Engineering a nanobody against a DUF6922 domain-containing protein

The target was a DUF6922 domain-containing protein from a Deltaproteobacteria bacterium: MIKPETIPDHILRCFWSYDLTKLDLDRHKNFIITQVLNYGDWQGVKWLYENYSEDDLKQVIKEPRRGLWFKRALNFWLTVLEIDLPPKEFDRATFR

The starting nanobody was: DVQLVESGGGLVQPGGSLRLSCAYSGSISRHAIMDWYRQAPGKERELVAGIIIMARGGADSTNYADSVKGRFTISRDSAKNTVYLQMNSLKPEDTAVYYCNASRWKSDPLRDYWGQGTQVTVSS

Backbone model:
């Protein structure tokens, strides 16, 4: 569970419509990583590195959830993490 | 053990240039973020520039503080395990101790390591 008083402002911006007191770093890993990689700034990405492993990020990117990704963000992180994603999966994951 | 060693600082006149180096030894994960910070007397340490280290292909992704955009350039030489900060058009307000830092994955035992810093002084 993420405690409200310990959440940096740059992370809060990624979750503007969600109750952060109900988010758990382990249980909601996929959602947290997805939101920060899509909406986060430089500091948000550094926070992810501090709280998750490289494998955690890779697992999220290998199976991106339908419709949650900006095309630019997904393409960037596939490149950074060296993940090949079939075009169908890329199209399914990105916001239309 | 991973060590970060900054070098290249010195005294320079306004408008001058310096190139800082951050040499790292030991094991660093692929896709690390390497940053330069600076701290002037009586001020908090601030981010200056950062680079995401790409293992293969693609251009490195960089980030700059607004106060240094267009004047400073961060780069790397993976063959030498070194990140550089090229500082051009230096101003007195750039005077600070400059530190490099590596953002490491959660399980990395040395994720909070900082170098000793290198002094940059810009004055007439």
């Amino acid at each position: 569970m993420i405690k409200p008083e310990t959440i940096p402002d740059h992370i809060l911006r990624c979750f503007w419509s969600y109750d952060l007191t109900k988010l758990d770093l382990d249980r909601h890993k996929n959602f947290i990583i997805t939101q920060v990689l899509n909406y986060g700034d430089w500091q948000g990405v550094k926070w992810l590195y501090e709280n998750y492993s490289e494998d955690d990020l890779k697992q999220v990117i290998k199976e991106p959830r339908r419709g949650l990704w900006f095309k630019r963000a997904l393409n960037f992180w596939l490149t950074v993490l060296e993940i090949d994603l079939p075009p169908k999966e890329f199209d399914r994951a990105t916001f239309r | 053990d991973v060590q970060l060693v900054e070098s290249g600082g010195g005294l320079v006149q306004p408008g001058g240039s310096l190139r800082l180096s951050c040499a790292y030894s030991g094991s660093i994960s692929r896709h690390a973020i390497m940053d330069w910070y600076r701290q002037a007397p009586g001020k908090e340490r601030e981010l200056v520039a950062g680079i995401i280290i790409m293992a293969r292909g693609g251009a490195d992704s960089t980030n700059y503080a607004d106060s240094v955009k267009g004047r400073f350039t961060i780069s790397r030489d993976s063959a030498k395990n070194t990140v550089y900060l090229q500082m051009n058009s230096l101003k007195p307000e750039d005077t600070a101790v400059y530190y490099c830092n590596a953002s490491r994955w959660k399980s990395d035992p040395l994720r909070d390591y900082w170098g000793q810093g290198t002094q940059v002084t810009v004055s007439s």

The site was a largely helical surface of the target, where the hydrophobic Trp42, Tyr49, Phe76, Trp77 and Val80 lay among the charged Lys46, Glu50, Glu54 and Glu82. All structures and binding effects described here were predicted by a model, not measured at the bench. Residues are numbered sequentially along each chain, without an antibody scheme. Every substitution was made in the nanobody, and each variant was compared with the baseline, the best design up to that point.

The first variant changed Ser103 to Val and Trp105 to Phe in CDR3. Neither old residue had assignable contacts, because the starting nanobody could not be placed reliably. The pair was predicted to improve binding and became the baseline. Val103 rested against target Lys46, and Phe105 against target Tyr49, Ser53, Glu54 and Leu57. The smaller ring may have fitted better, though valine could equally have contributed.

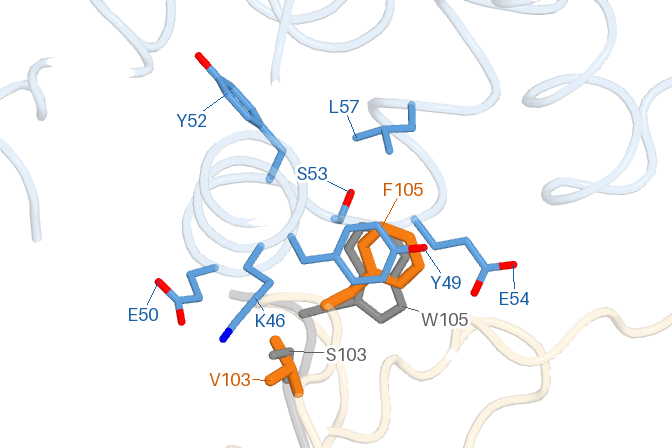
Trp105 to Phe and Ser103 to Val, with old side chains gray, new ones orange, and target residues, including Lys46, Tyr49 and Leu57, blue. These views use one predicted model apiece and draw its polar contacts as dashes; the text counts only contacts that most of the models share.

Next came Arg30 to Lys, Ile52 to Leu and Met54 to Ala. Arg30 had grazed target Glu82, while Ile52 and Met54 lay against target Phe76 and Val80, with Ile52 also meeting Trp42. This variant was expected to be a stronger binder and was kept. Lys30 formed a salt bridge with Glu82, Leu52 additionally reached target Trp77, and Ala54 retained Val80. Better charge pairing and hydrophobic fit were both plausible causes.

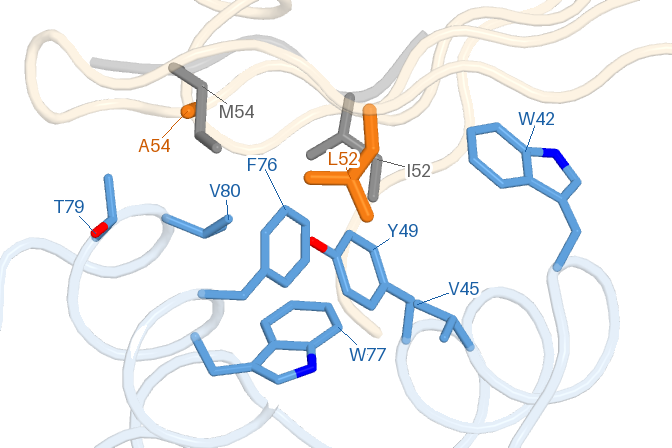
Ile52 to Leu and Met54 to Ala beside target Trp42, Phe76, Trp77 and Val80.

Ile33 to Val was paired with Lys106 to Gln. In CDR1, Ile33 had touched target Trp42, Lys46 and Tyr49; in CDR3, Lys106 made backbone-to-backbone hydrogen bonds with target Tyr49 and Tyr52. Binding was predicted to weaken greatly, and the pair was dropped. No reliable complex emerged, perhaps because the shorter valine left a gap, although glutamine could not be cleared of blame.

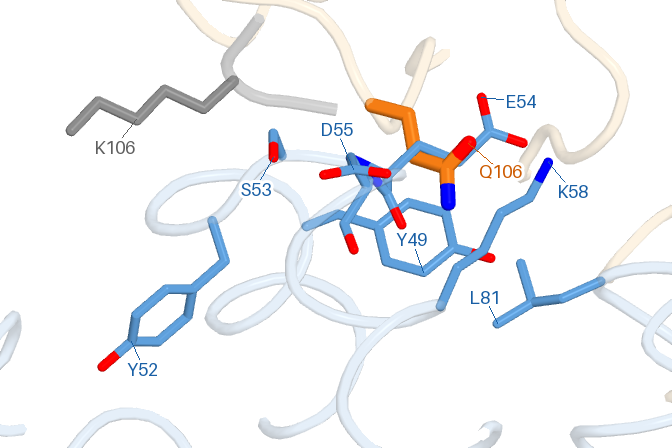
Lys106 to Gln near target Tyr49 and Tyr52.

Another variant changed the same Lys106 to Pro, along with Ser107 to Thr, where serine had no lasting contact. It was far less likely to bind, by the model, and was discarded. Its placement was uncertain. Proline lacks an amide hydrogen and restricts the chain, so it may have disrupted the backbone pairing.

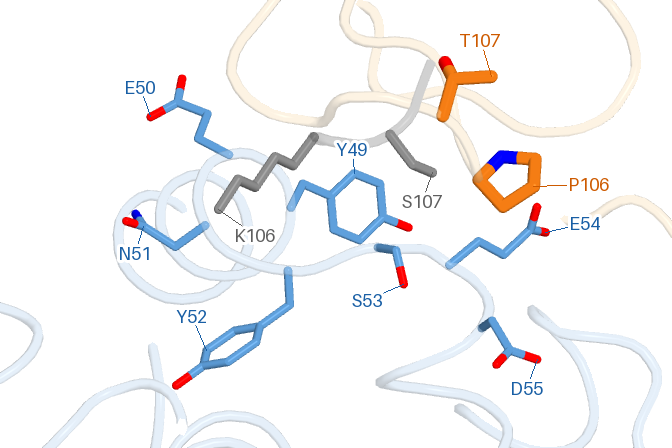
Lys106 to Pro and Ser107 to Thr near target Tyr49, Asn51 and Tyr52.

In CDR2, Gly50 to Thr and Ala59 to Pro replaced residues that had brushed target Trp42 and Phe76, respectively. They were predicted to destabilize the complex severely, so the baseline stood. No dependable contacts remained. Threonine might have crowded the tryptophan, or proline distorted the loop.

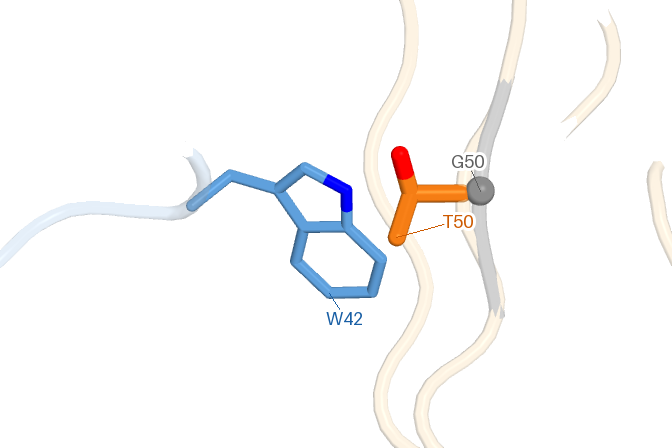
Gly50 to Thr beside target Trp42.

Ile33 to Tyr and Phe105 to Leu then altered two side chains that had leaned on target Tyr49. The result was expected to be a much weaker binder and was set aside. The model found no convincing arrangement, suggesting that shape mattered here as well as hydrophobicity.

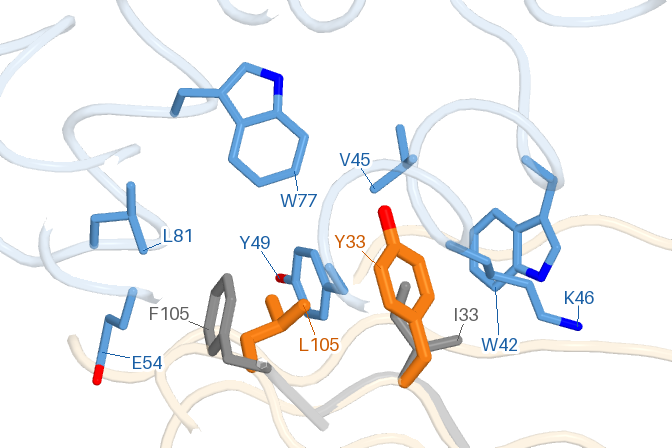
Phe105 to Leu and Ile33 to Tyr among target Trp42, Tyr49 and Leu81.

The following variant combined Asp35 to Leu, Ile51 to Phe and Phe105 to Arg. Asp35 had formed a hydrogen bond to target Trp42 and a salt bridge with target Lys46, Ile51 had skimmed Trp42, and Phe105 had adjoined target Tyr49 and Leu57. The set was predicted to impair binding sharply and was rejected. It had no settled position, possibly through losing the charge pair or placing arginine against hydrophobic groups.

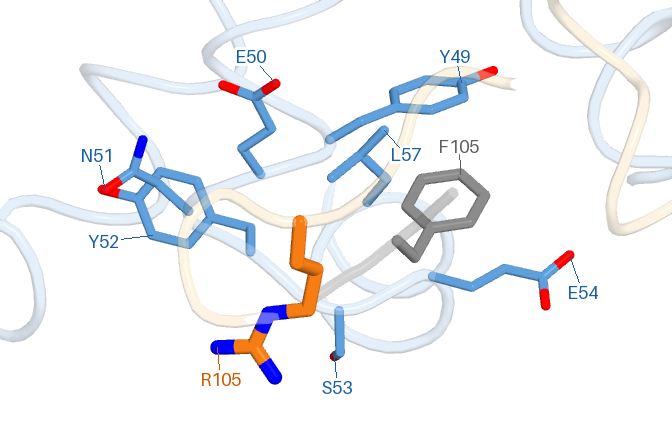
Phe105 to Arg near target Tyr49, Glu54 and Leu57.

Arg111 to Asn was tested alone, at a CDR3 position with no persistent contact. It was predicted to strengthen binding and entered the baseline. Asn111 hydrogen-bonded to the backbone of target Tyr49. Elsewhere, nanobody Asp35 and Asn101 gained contacts with target Lys46, and Phe105 reached target Leu81. The short amide apparently suited the target backbone and helped its neighbors settle.

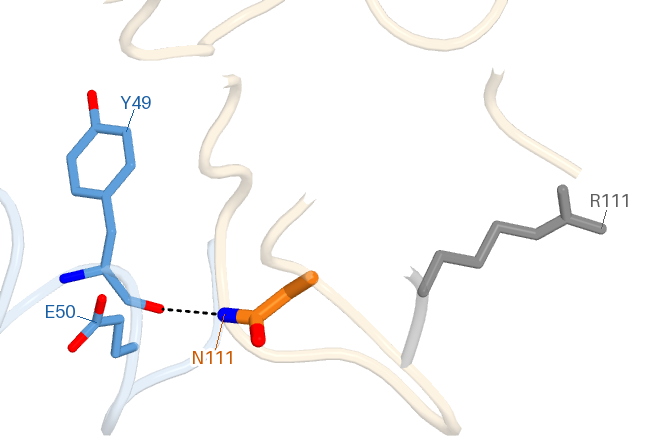
Arg111 to Asn beside target Tyr49 and Glu50.

Gly50 to Glu was also tested alone, where glycine had lightly met target Trp42. By the model, the variant was much less likely to bind, and glycine stayed. The complex was poorly defined; there was probably too little room for a large, charged side chain.

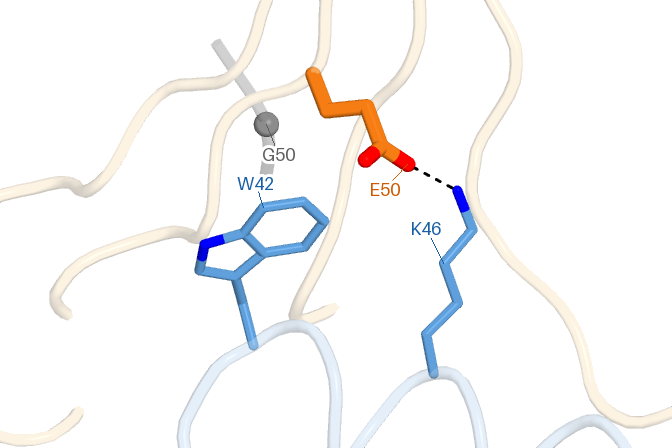
Gly50 to Glu near target Trp42 and Lys46.

Ile33 to Leu came with Lys106 to Arg. Ile33 now touched target Trp42, Val45, Lys46 and Tyr49, and Lys106 lay along target Glu50, Asn51 and Tyr52. The pair was predicted to weaken binding greatly and was not kept. Leu33 had the same partners, and Arg106 preserved the backbone bonds but left Glu50. Nanobody Asp35 lost its packing against Lys46, while Arg56 gained a salt bridge with target Asp84. These modest shifts did not explain so large a loss.

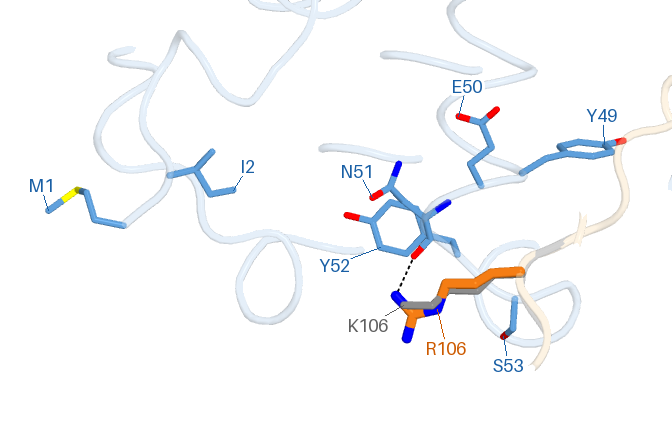
Lys106 to Arg near target Tyr49, Glu50, Asn51 and Tyr52.

Phe105 to Leu, now by itself, replaced the ring lying against target Tyr49, Ser53, Glu54, Leu57 and Leu81. It was predicted to destabilize the complex severely, and phenylalanine was retained. The nanobody could no longer be placed with confidence, suggesting that leucine could not supply the ring's broad, flat surface.

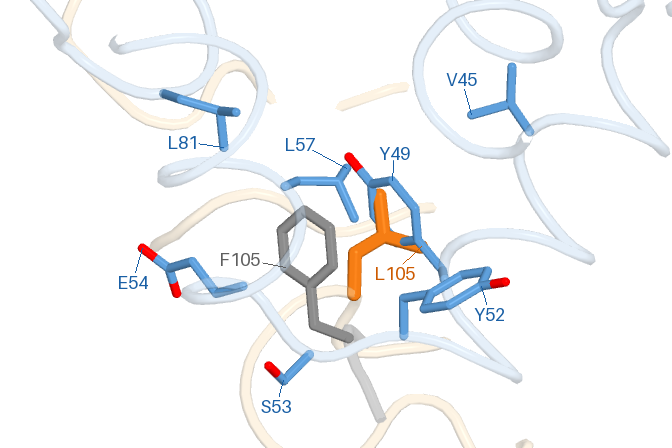
Phe105 to Leu among target Tyr49, Leu57 and Leu81.

His31 to Ile and Arg56 to Lys followed. In CDR1, His31 had hydrogen-bonded to target Glu54 and the Val80 backbone while touching Leu81; in CDR2, Arg56 had just reached target Glu82. This variant was expected to be a weaker binder and was dropped. Lys56 lay against Glu82, but Ile31 held no steady contact, and nanobody Ile33, Val103 and Phe105 lost some packing. Isoleucine's inability to replace the histidine's hydrogen bonds was a likely cause.

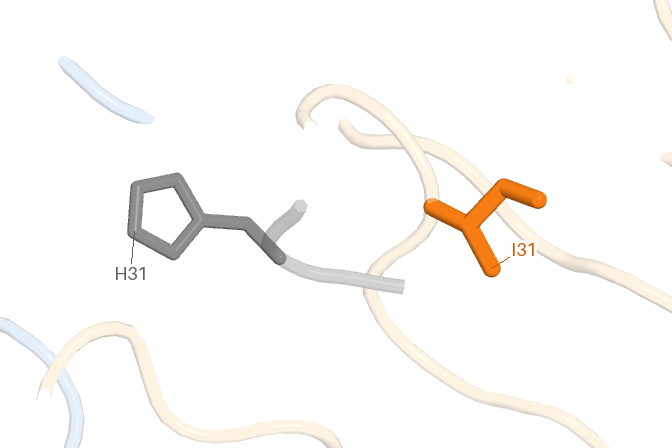
His31 to Ile, with no target residue near enough to be drawn.

Gly58 to Ser was combined with Asp112 to Asn. Gly58 had no regular partner, whereas Asp112 in CDR3 sat near the likewise negative target Glu50. The pair was predicted to stabilize the complex and was carried forward. Ser58 remained unengaged, and Asn112 hydrogen-bonded to Glu50. Exchanging repulsion for a hydrogen bond probably helped, though that substitution was not tested alone.

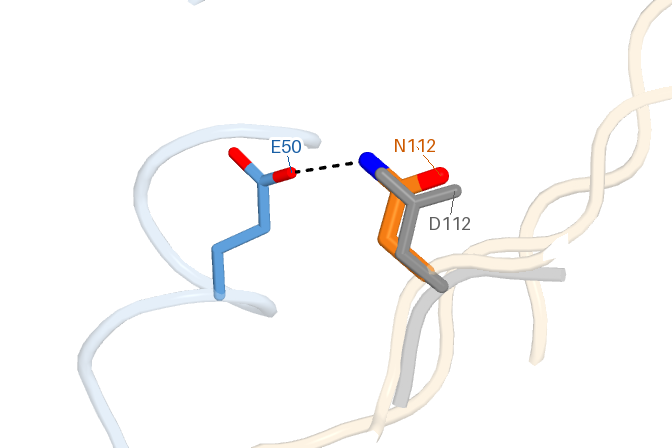
Asp112 to Asn beside target Glu50.

The next variant carried Ile33 to Ser, Leu52 to Arg and Asn112 to Arg. Ile33 and Leu52 had covered the hydrophobic surface around target Trp42, and Asn112 had bonded to target Glu50. The model rated it far less likely to bind, leaving the baseline unchanged. No credible complex appeared, plausibly because polar groups were costly to bury on that surface.

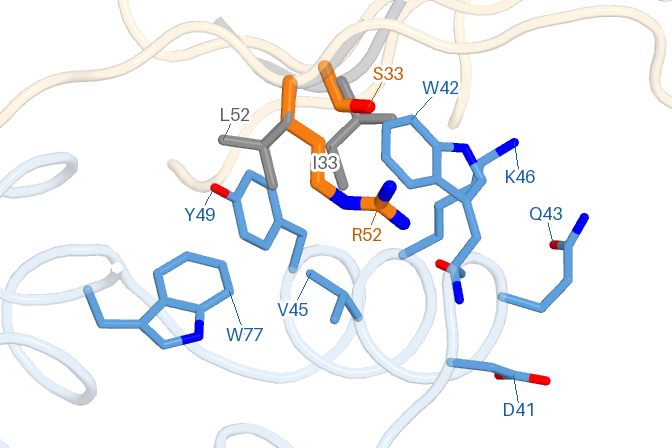
Leu52 to Arg and Ile33 to Ser near target Trp42, Val45 and Trp77.

Ile33 to Phe, Leu52 to Pro and Phe105 to Pro changed residues in all three CDRs that had contacted target Trp42 or Tyr49. They were predicted to impair binding heavily and were discarded. The binding geometry was unresolved. The prolines may have removed packing or bent the backbone, and Phe33 may have been too bulky.

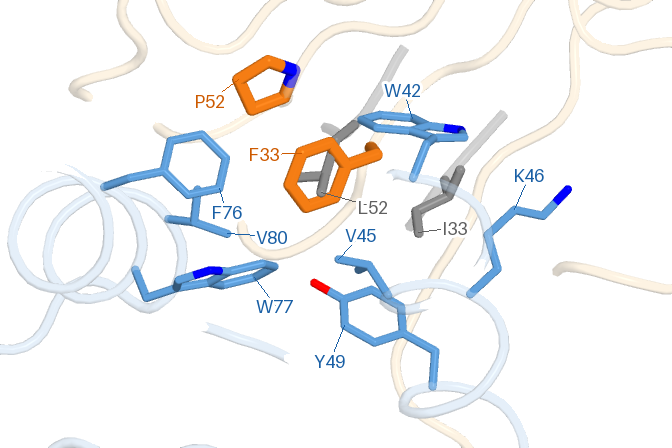
Ile33 to Phe and Leu52 to Pro near target Trp42, Tyr49 and Trp77.

His31 to Met, Gly50 to Ala and Leu52 to Gly were then made together. His31 had bonded to target Glu54 and Val80, Gly50 had bordered target Trp42, and Leu52 had nestled among target Trp42, Phe76, Trp77 and Val80. A much weaker binder was expected, and none was kept. No trustworthy placement remained; lost hydrogen bonds, crowding and a hydrophobic cavity could each have contributed.

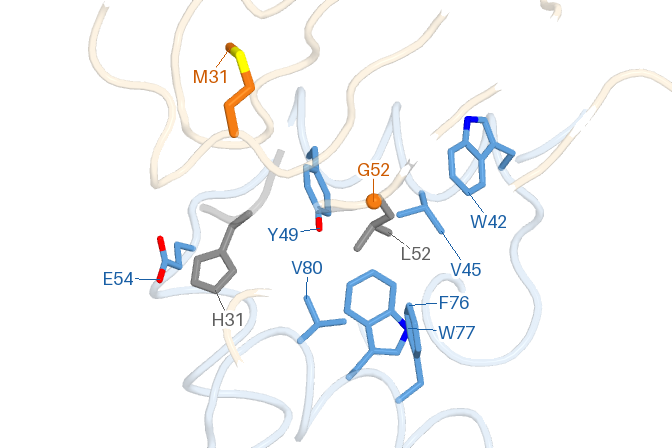
Leu52 to Gly and His31 to Met near target Trp42, Glu54 and Val80.

Ile53 to Phe and Gly57 to Pro altered CDR2 residues without sustained target contacts. The pair was predicted to improve binding and joined the baseline. Phe53 only grazed target Val80, Pro57 stayed clear, and nanobody His31 and Val103 lost packing against target Glu54 and Glu50, respectively. The contacts did not explain the gain, though proline might have stiffened the loop.

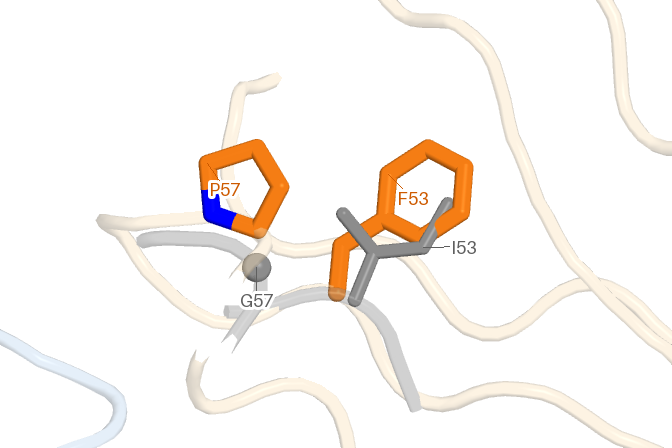
Ile53 to Phe and Gly57 to Pro, with no target residue near enough to be drawn.

Ala59 to Tyr was paired with Arg104 to Met. Ala59 had made glancing contact with target Thr79, as had Arg104 with target Tyr49 and Glu50. Predicted binding was essentially unchanged, so the baseline was retained. Tyr59 rested against Thr79, Met104 remained peripheral, and nanobody His31 and Val103 gained contacts, apparently with little net benefit.

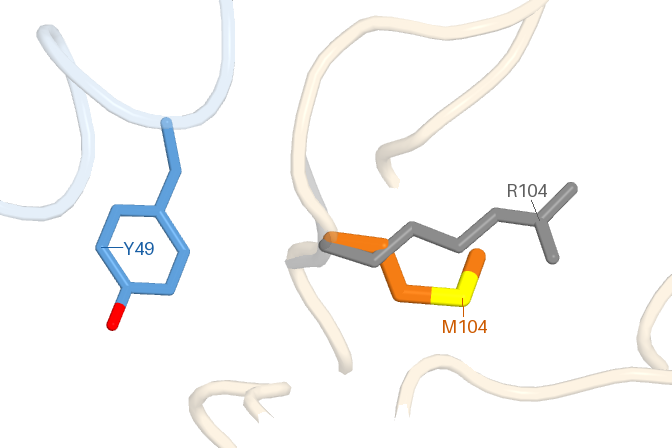
Arg104 to Met beside target Tyr49.

The best design was therefore the variant that introduced Phe53 and Pro57, inheriting Lys30, Leu52, Ala54, Ser58, Val103, Phe105, Asn111 and Asn112. Its interface was confidently modelled, and it was expected to be a far stronger binder than the starting nanobody.

Its sequence was: DVQLVESGGGLVQPGGSLRLSCAYSGSISKHAIMDWYRQAPGKERELVAGILFAARPSADSTNYADSVKGRFTISRDSAKNTVYLQMNSLKPEDTAVYYCNAVRFKSDPLNNYWGQGTQVTVSS

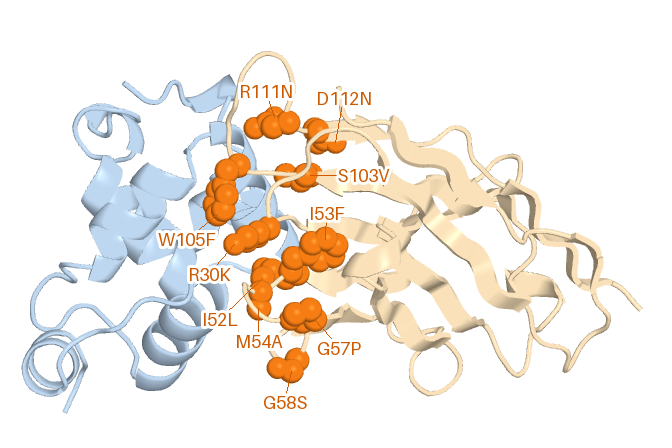
The final complex, with the target pale blue, the nanobody pale orange, and side chains that differ from the start as orange spheres.

Overall, the predictions favored a closely fitted hydrophobic center: nanobody Ile33 against target Trp42, Val45 and Tyr49, Leu52 against target Trp42, Trp77 and Val80, and Phe105 against target Tyr49, Leu57 and Leu81. Around it they favored complementary polar groups, with nanobody Asp35, Tyr37 and Asn101 engaging target Lys46, His31 bonding to target Glu54, and Arg56 pairing with target Glu82. In CDR3, they favored short, neutral amides at 111 and 112 near target Glu50, and Lys106 with its backbone paired to target Tyr49 and Tyr52.

The clearest things to avoid, by the model, were leucine at nanobody position 105 and glutamate in place of Gly50, each tested alone. Every variant that replaced His31, Ile33, Asp35, Leu52 or Lys106 was also predicted to bind less well, although accompanying substitutions left the individual causes uncertain.